Nanobody variants against a DUF1499 domain-containing protein from Balneolaceae

Target sequence: MTSSKVKHPLPPCPKTPNCIRTSETFEAGLEKVYESFTHVFDEEAHEWEVIDPKRIELHAVYRIPVFGWKDDVDVIMEESGGSTTVYIRSASREGAYDLGVNKRRANRILKKVTEAISE

Starting nanobody (VHH): EVQLVESGGGVVQPGGSLRLSCAASGFTFNDYVMYWYRQAAGIERELIASIDSEGGTIYVDSVKGRFTISRDNSENTMYLQMNSLRAEDTGLYYCAALLEDLYDWEGALDKYYWGQGTLVTVSS

Backbone model:
């Protein structure tokens, strides 16, 4: 397979620890991956929306109820050859330090999607 | 059975110090964010400090510089060192715990474990 270097379409993180940007490729079609993400956001996010339905770009807001702080999760999905690559960014709106929440959240979301796809 | 047991409360003069302890059992302490709340008579319970599983701390402005939260994961115990106490610090002090995976979930406030409280009275 000729694999090109794919530029991550989401903005780079600042140098502070309150942001994570990563990607994962799932061996599943776009619709199944999309439905898995929306299910996770319905269960966990404070709110979420489709930013661009043609590109499958999602934006979710997670809230820390104790403090009322909000974090942004952005997701872009691209299907190729029966697989779907997900680009994800999770970042705090406030403060330079997030107690590791953004990294744990991104990993949790991706793990839940993996489990949903594997049935 | 989950238990959170506060101790260390008492009567102290303004400017004095107290150290509160919260002994935890019945859950994996290292997986939890721990909190101190206080409640004065006739007032809603208010958050004063939190400490995450890795020791990161957050304080409300009214106690910054006077109170220090800490935890000893080997003893399953959280502490609150209270210095420069004022009459307005009088109240019932509760410890609380929340599973860290729930920290950013909308329903998290329903999932707290709470202690019974220890009374702090600051009187001249």
């Amino acid at each position: 397979m000729t694999s090109s270097k794919v530029k991550h379409p989401l903005p780079p993180c600042p140098k502070t620890p309150n942001c994570i940007r990563t990607s994962e490729t799932f061996e599943a079609g776009l619709e199944k991956v999309y439905e898995s993400f929306t299910h996770v956001f319905d269960e966990e996010a404070h709110e979420w929306e489709v930013i661009d339905p043609k590109r499958i770009e999602l934006h979710a807001v997670y809230r820390i109820p104790v403090f009322g702080w909000k974090d942004d999760v952005d997701v872009i999905m691209e299907e190729s050859g029966g697989s779907t690559t997900v680009y994800i960014r999770s970042a705090s709106r406030e403060g330079a330090y997030d107690l590791g929440v953004n990294k744990r959240r991104a990993n949790r979301i991706l793990k839940k999607v993996t489990e949903a796809i594997s049935e | 059975e989950v238990q959170l047991v506060e101790s260390g409360g008492g009567v102290v003069q303004p400017g004095g110090s107290l150290r509160l302890s919260c002994a935890a059992s019945g859950f994996t302490f290292n997986d939890y964010v721990m909190y101190w709340y206080r409640q004065a008579a006739g007032i809603e319970r208010e958050l004063i400090a939190s400490i995450d599983s890795e020791g990161g701390t957050i304080y409300v402005d009214s106690v910054k510089g006077r109170f220090t939260i800490s935890r000893d994961n080997s003893e399953n115990t959280m502490y609150l060192q209270m210095n420069s106490l004022r009459a307005e610090d009088t109240g019932l002090y509760y410890c609380a715990a929340l599973l860290e995976d729930l920290y950013d979930w909308e329903g998290a406030l329903d999932k707290y474990y709470w202690g019974q409280g220890t009374l702090v009275t600051v009187s001249s």

The site on the target included a hydrophobic stretch (I64, P65, V66, F67, W69), a loop carrying L99, and a helix presenting V101 and the basic R104, R105 and R108. The nanobody approached it mainly through CDR3. Residues are numbered sequentially along each chain, not by an antibody scheme.

All structures and effects on binding were computed by a predictive model, not measured. Each mutant was built on and compared with the template, the best design up to that point.

1. D52→S + Y103→G. In the starting nanobody, D52 of CDR2 lay against target L99, and Y103 of CDR3 against target I64, F67 and V101. Predicted affinity was compromised, and the template stayed. The mutant could not be placed reliably, but glycine presumably left the hydrophobic surface under Y103 uncovered.

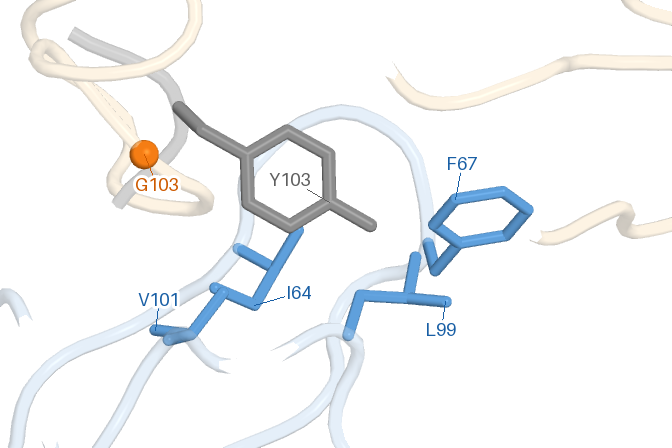
Y103→G laid onto the template's pose, with the old side chain in gray, the new residue in orange, and target I64, F67, L99 and V101 in blue. Only one of the repeated predictions is pictured each time, with dashes for its possible hydrogen bonds; the text follows the consensus of the predictions, so the two can differ.

2. G56→I + D104→Y + L109→Y. G56 of CDR2 grazed target L99. In CDR3, D104 formed salt bridges with target R105 and R108, and L109 rested on target P65 and V66. The modelled interaction suffered, and the replacements were dropped. No dependable pose emerged, though removing a negative charge beside the arginines was a plausible cost.

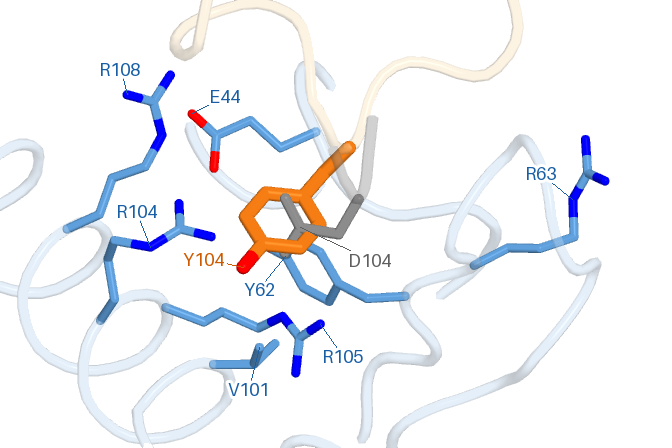
D104→Y with target E44, Y62, R63, V101, R104, R105 and R108.

3. Y35→W + E100→W + L109→W. Y35 of CDR1 touched target V66, E100 of CDR3 paired with target R104, and L109 covered target P65 and V66. Set against the template, the mutant was predicted to be inferior and was not kept. Its position was uncertain, but tryptophans at both 35 and 109 may have crowded the space around V66.

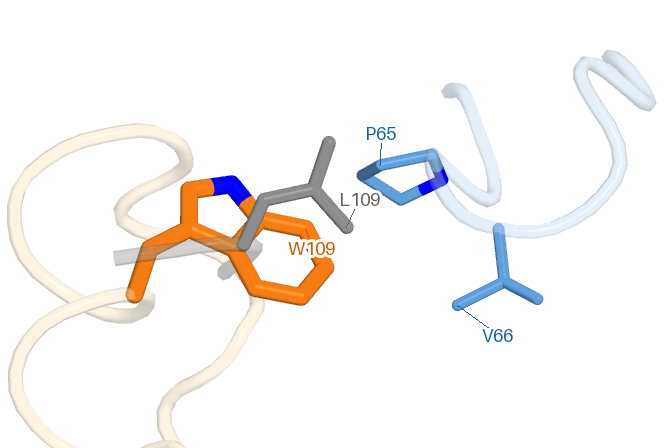
L109→W laid onto the template's pose beside target P65 and V66.

4. I58→L + Y103→I + D104→E. I58 of CDR2 sat against target F67 and W69, Y103 against target I64, F67 and V101, and D104 bridged target R105 and R108. This binder underperformed the template in the prediction and was set aside. With no trustworthy pose, contacts could not explain the result.

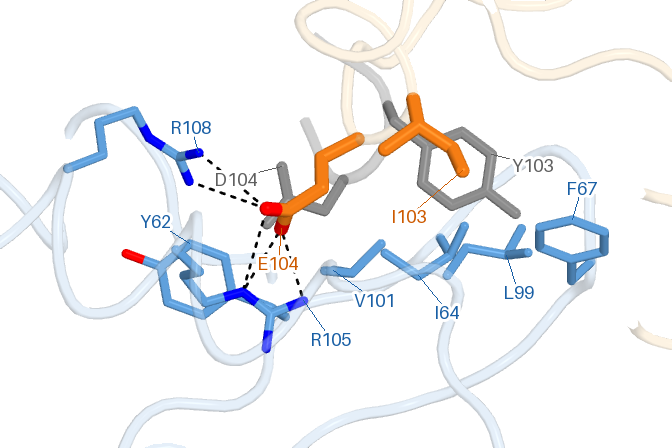
D104→E and Y103→I with target Y62, I64, F67, L99, V101, R105 and R108.

5. D52→N + L109→F. D52 touched target L99, and L109 touched target P65 and V66. Predicted affinity was greatly improved, and this mutant became the template. N52 hydrogen-bonded to the L99 backbone, while F109 kept the leucine's partners. Binder E54 gained a salt bridge with target R104, and binder Y112 eased away from V66. An amide can donate a hydrogen bond where a carboxylate cannot, which may have helped, although the two replacements were not tested apart.

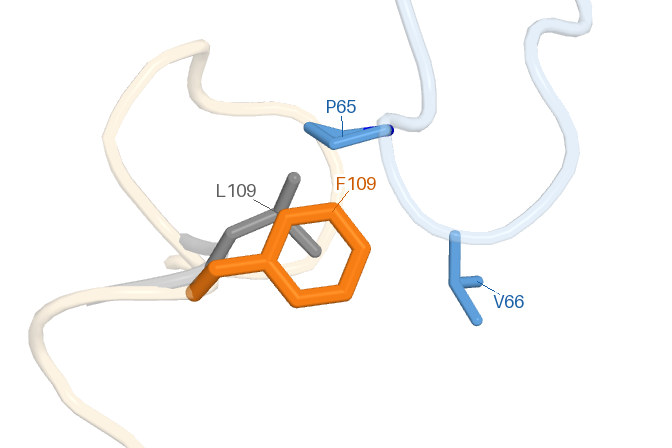
L109→F with target P65 and V66.

6. D101→S + D104→E. D101 of CDR3 leaned on target R108, while D104 touched target Y62 and paired with R105 and R108. The computed interaction suffered badly, so the template stood. The model found no convincing placement. Losing one carboxylate and moving another could have spoiled the fit to the basic helix.

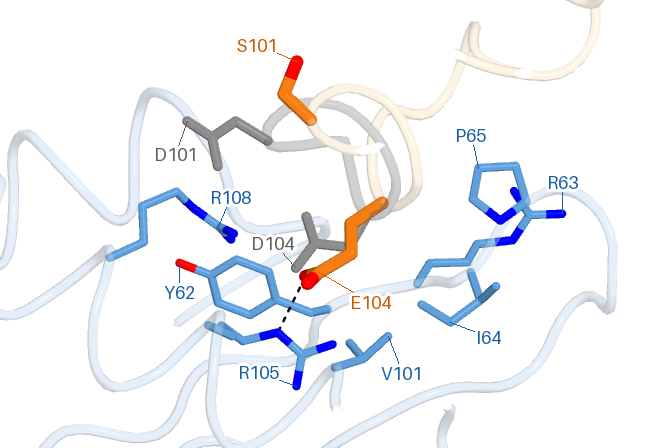
D104→E and D101→S with target residues including Y62, V101, R105 and R108.

7. E100→K + Y103→F + D104→L. E100 paired with target R104, Y103 lay on target I64 and V101, and D104 paired with target R105 and R108. Compared with the template, predicted binding was far inferior, and the mutant was dropped. No reliable pose was available, but removing two acids and adding a lysine probably suited the arginine-rich surface poorly.

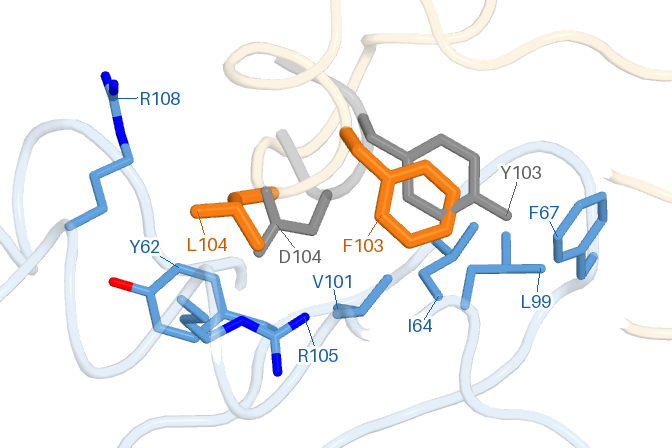
D104→L and Y103→F with target Y62, I64, F67, L99, V101, R105 and R108.

8. D104→E + W105→H. D104 contacted target Y62, R105 and R108, and W105 of CDR3 hydrogen-bonded to the backbone of target E43. The binder bearing these replacements was predicted to fall far short of the template and was not kept. E104 retained the salt bridges and reached target I64, but came close to target D71. H105 only brushed target P65. Repulsion between the acids and the lost hydrogen bond may both have contributed.

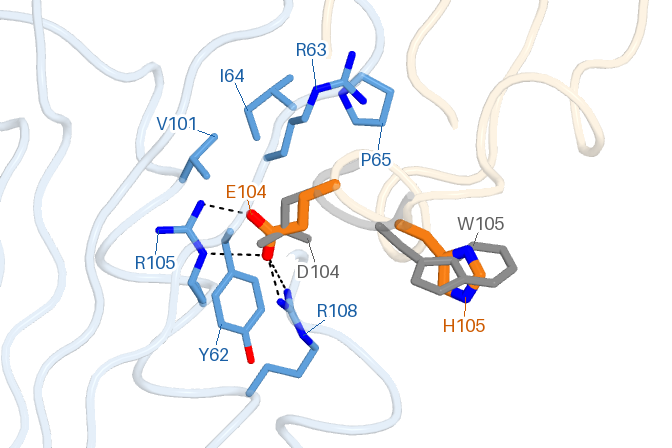
D104→E and W105→H with target residues including Y62, I64, P65, R105 and R108.

9. D101→E + Y103→L + D104→E. D101 touched target R108, Y103 covered target I64 and V101, and D104 met target Y62, R105 and R108. Expected affinity was severely compromised, leaving the template unchanged. E101 made no lasting contact and L103 only skimmed the surface, although E104 kept the salt bridges. Binder N52 and Y112 gained packing, but binder E54 lost its bridge to target R104 and binder E106 its packing on target R63. CDR3 may have been seated less snugly.

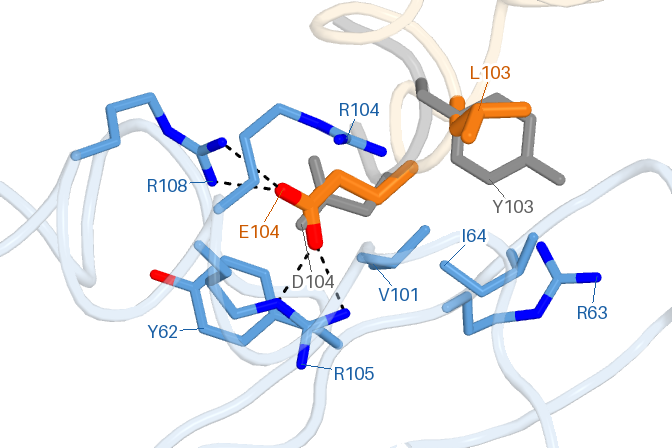
D104→E and Y103→L with target Y62, R63, I64, V101, R104, R105 and R108.

10. Y103→I + W105→L + F109→E. Y103 lay on target I64 and V101, W105 bonded to the target E43 backbone, and F109 covered target P65 and V66. The modelled interaction benefited, and this mutant became the template. I103 kept the tyrosine's partners, L105 settled against target E44, and E109 scarcely reached P65. Binder N52 added a hydrogen bond to target Y97 and packing on L99, and binder D101 added a backbone hydrogen bond to target R108. These gains may have outweighed the loss of binder E54's salt bridge and of packing at 104, 106 and 109, but no single replacement could be credited.

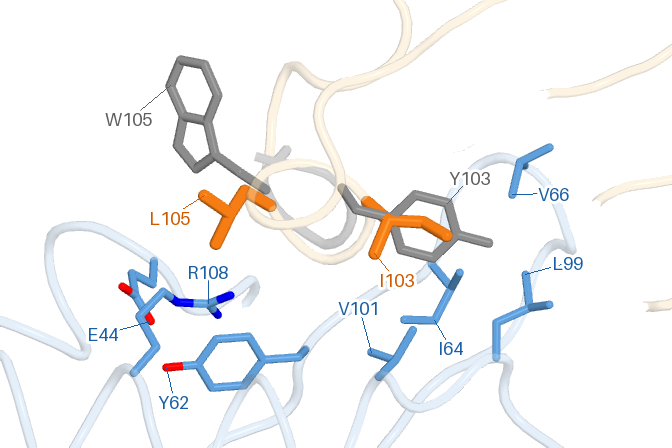
Y103→I and W105→L with target E44, Y62, I64, V66, L99, V101 and R108.

11. E100→Y + D101→E + Y112→W. E100 paired with target R104, D101 paired with target R108, and Y112 of CDR3 grazed target V66. Set against the template, the mutant showed superior predicted binding and took its place. Y100 lay along R104 and hydrogen-bonded to the target L99 backbone, E101 bridged R104 and R108, and W112 rested on V66. Binder E106 regained packing on target R63, while binder I103 lost it on target I64. The longer acid at 101 seemingly took over the pairing with R104, making a charge at 100 unnecessary.

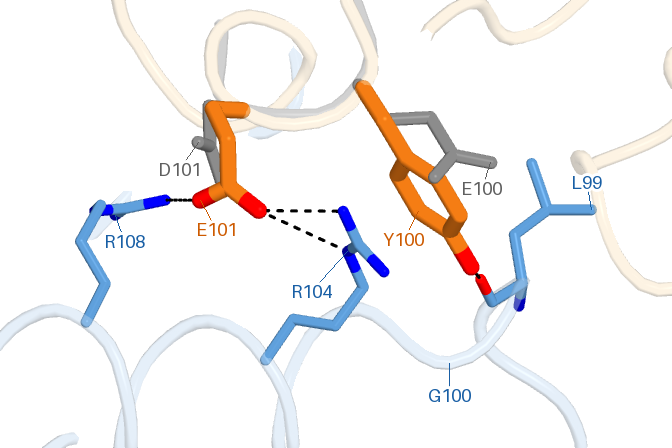
D101→E and E100→Y with target L99, G100, R104 and R108.

12. G56→S + Y100→E + D104→E. G56 lightly touched target Y97 and L99, Y100 engaged target L99 and R104, and D104 met target V101, R105 and R108. In the prediction, this binder greatly underperformed the template and was discarded. S56 stayed peripheral, E100 paired with R104 but lacked the bond to L99, and E104 kept the salt bridges without packing on V101. Binder N52 lost its bond to Y97, and binder E101 lost its R104 bridge and backbone bond to R108. The cost probably lay in this disturbed polar network.

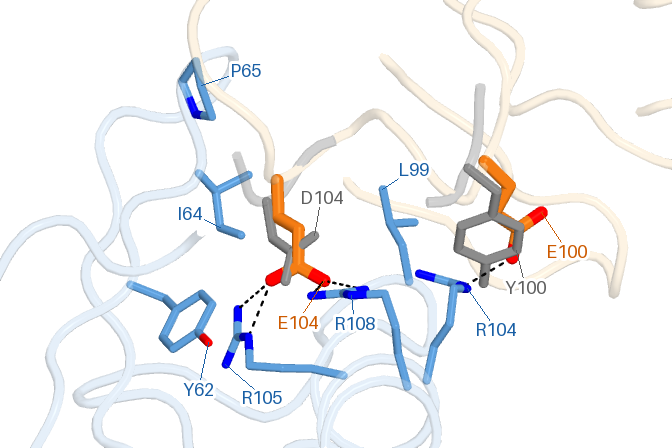
D104→E and Y100→E with target Y62, I64, P65, L99, R104, R105 and R108.

13. G56→S + Y100→E. As before, G56 sat at the edge of target Y97 and L99, and Y100 engaged target L99 and R104. Predicted affinity was compromised, and the template was retained. S56 brushed L99, E100 paired with R104, and binder I103 gained contact with L99, but the hydrogen bonds from 100 to L99 and from N52 to Y97 were gone. The decline was smaller than in mutant 12, which differed only by D104→E, suggesting that the extra methylene at 104 was itself costly.

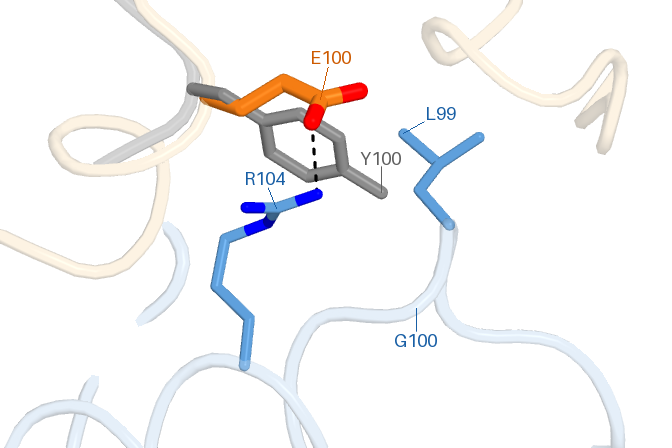
Y100→E with target L99, G100 and R104.

14. Y100→E + I103→E + L105→Y. Y100 contacted target L99 and R104, I103 touched target V101, and L105 lay against target E44 and Y62. The computed interaction suffered heavily, and nothing was carried forward. E100 and E103 each paired with R104, and Y105 hydrogen-bonded to target E44 and K112. However, binder N52 lost its bond to target Y97 and its packing on L99, and binder I58 parted from Y97. The new polar contacts apparently did not make up for a looser fit on that loop.

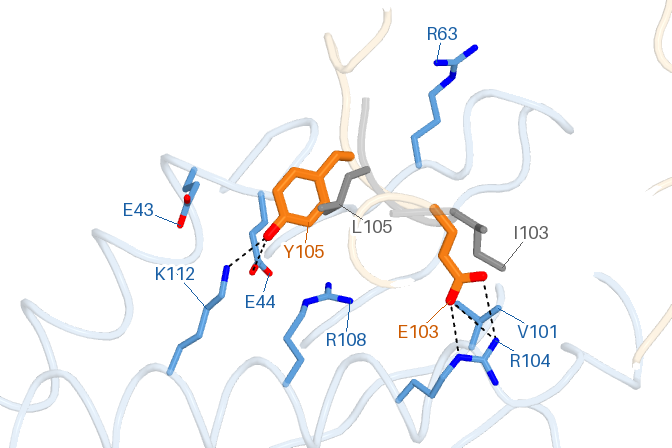
L105→Y and I103→E with target E43, E44, R63, V101, R104, R108 and K112.

15. I58→A + Y100→E + E101→D. I58 nestled among target F67, W69, Y97 and L99, Y100 engaged target L99 and R104, and E101 bridged target R104 and R108. Against the template, predicted binding was far inferior, and the mutant was dropped. A58 no longer reached W69 or Y97, E100 paired with R104 without bonding to L99, and D101 kept only the backbone hydrogen bond to R108. The shorter side chains likely gave up both hydrophobic and electrostatic contact.

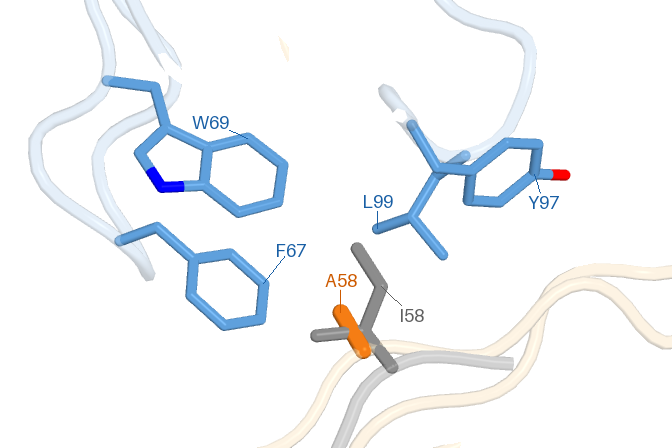
I58→A with target F67, W69, Y97 and L99.

The best design was mutant 11, which had a confidently modelled interface and was predicted to bind far better than the start. Relative to the start, it carried D52→N + E100→Y + D101→E + Y103→I + W105→L + L109→E + Y112→W.

Final nanobody: EVQLVESGGGVVQPGGSLRLSCAASGFTFNDYVMYWYRQAAGIERELIASINSEGGTIYVDSVKGRFTISRDNSENTMYLQMNSLRAEDTGLYYCAALLYELIDLEGAEDKWYWGQGTLVTVSS

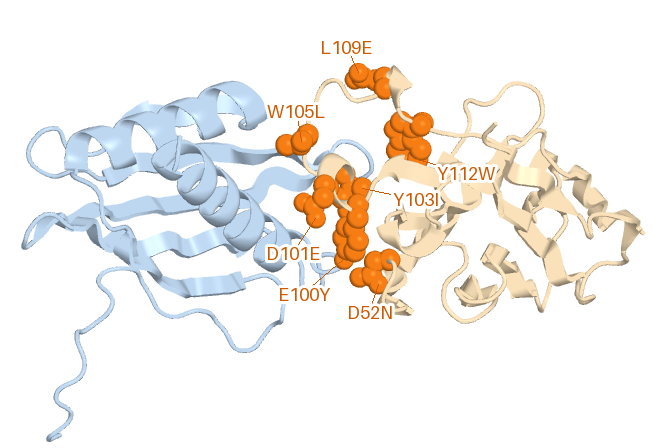
The whole final complex, with the target in pale blue, the binder in pale orange, and side chains that differ from the start as orange spheres.

The predictions favored a binder that met the target's basic helix with well-placed acids: glutamate at 101 for R104 and R108, and aspartate at 104 for R105 and R108. At the target's Y97 and L99, they favored neutral hydrogen-bonding side chains, asparagine at 52 and tyrosine at 100. Binder Y35, L47, I58 and W112 covered the hydrophobic surface around target V66, F67 and W69. Medium-sized aliphatic residues sufficed at 103 and 105, and binder E106, never varied, held target H46 and R63. Packing at 109 appeared dispensable. Most of these preferences were inferred from combined replacements.

The clearest thing to avoid was replacing binder D104, even with glutamate, since every mutant that did so had poorer predicted binding. The predictions also went against mutants that altered G56 or I58, stripped acids from the face opposite the arginines, or added charge at the expense of contact with target Y97 and L99.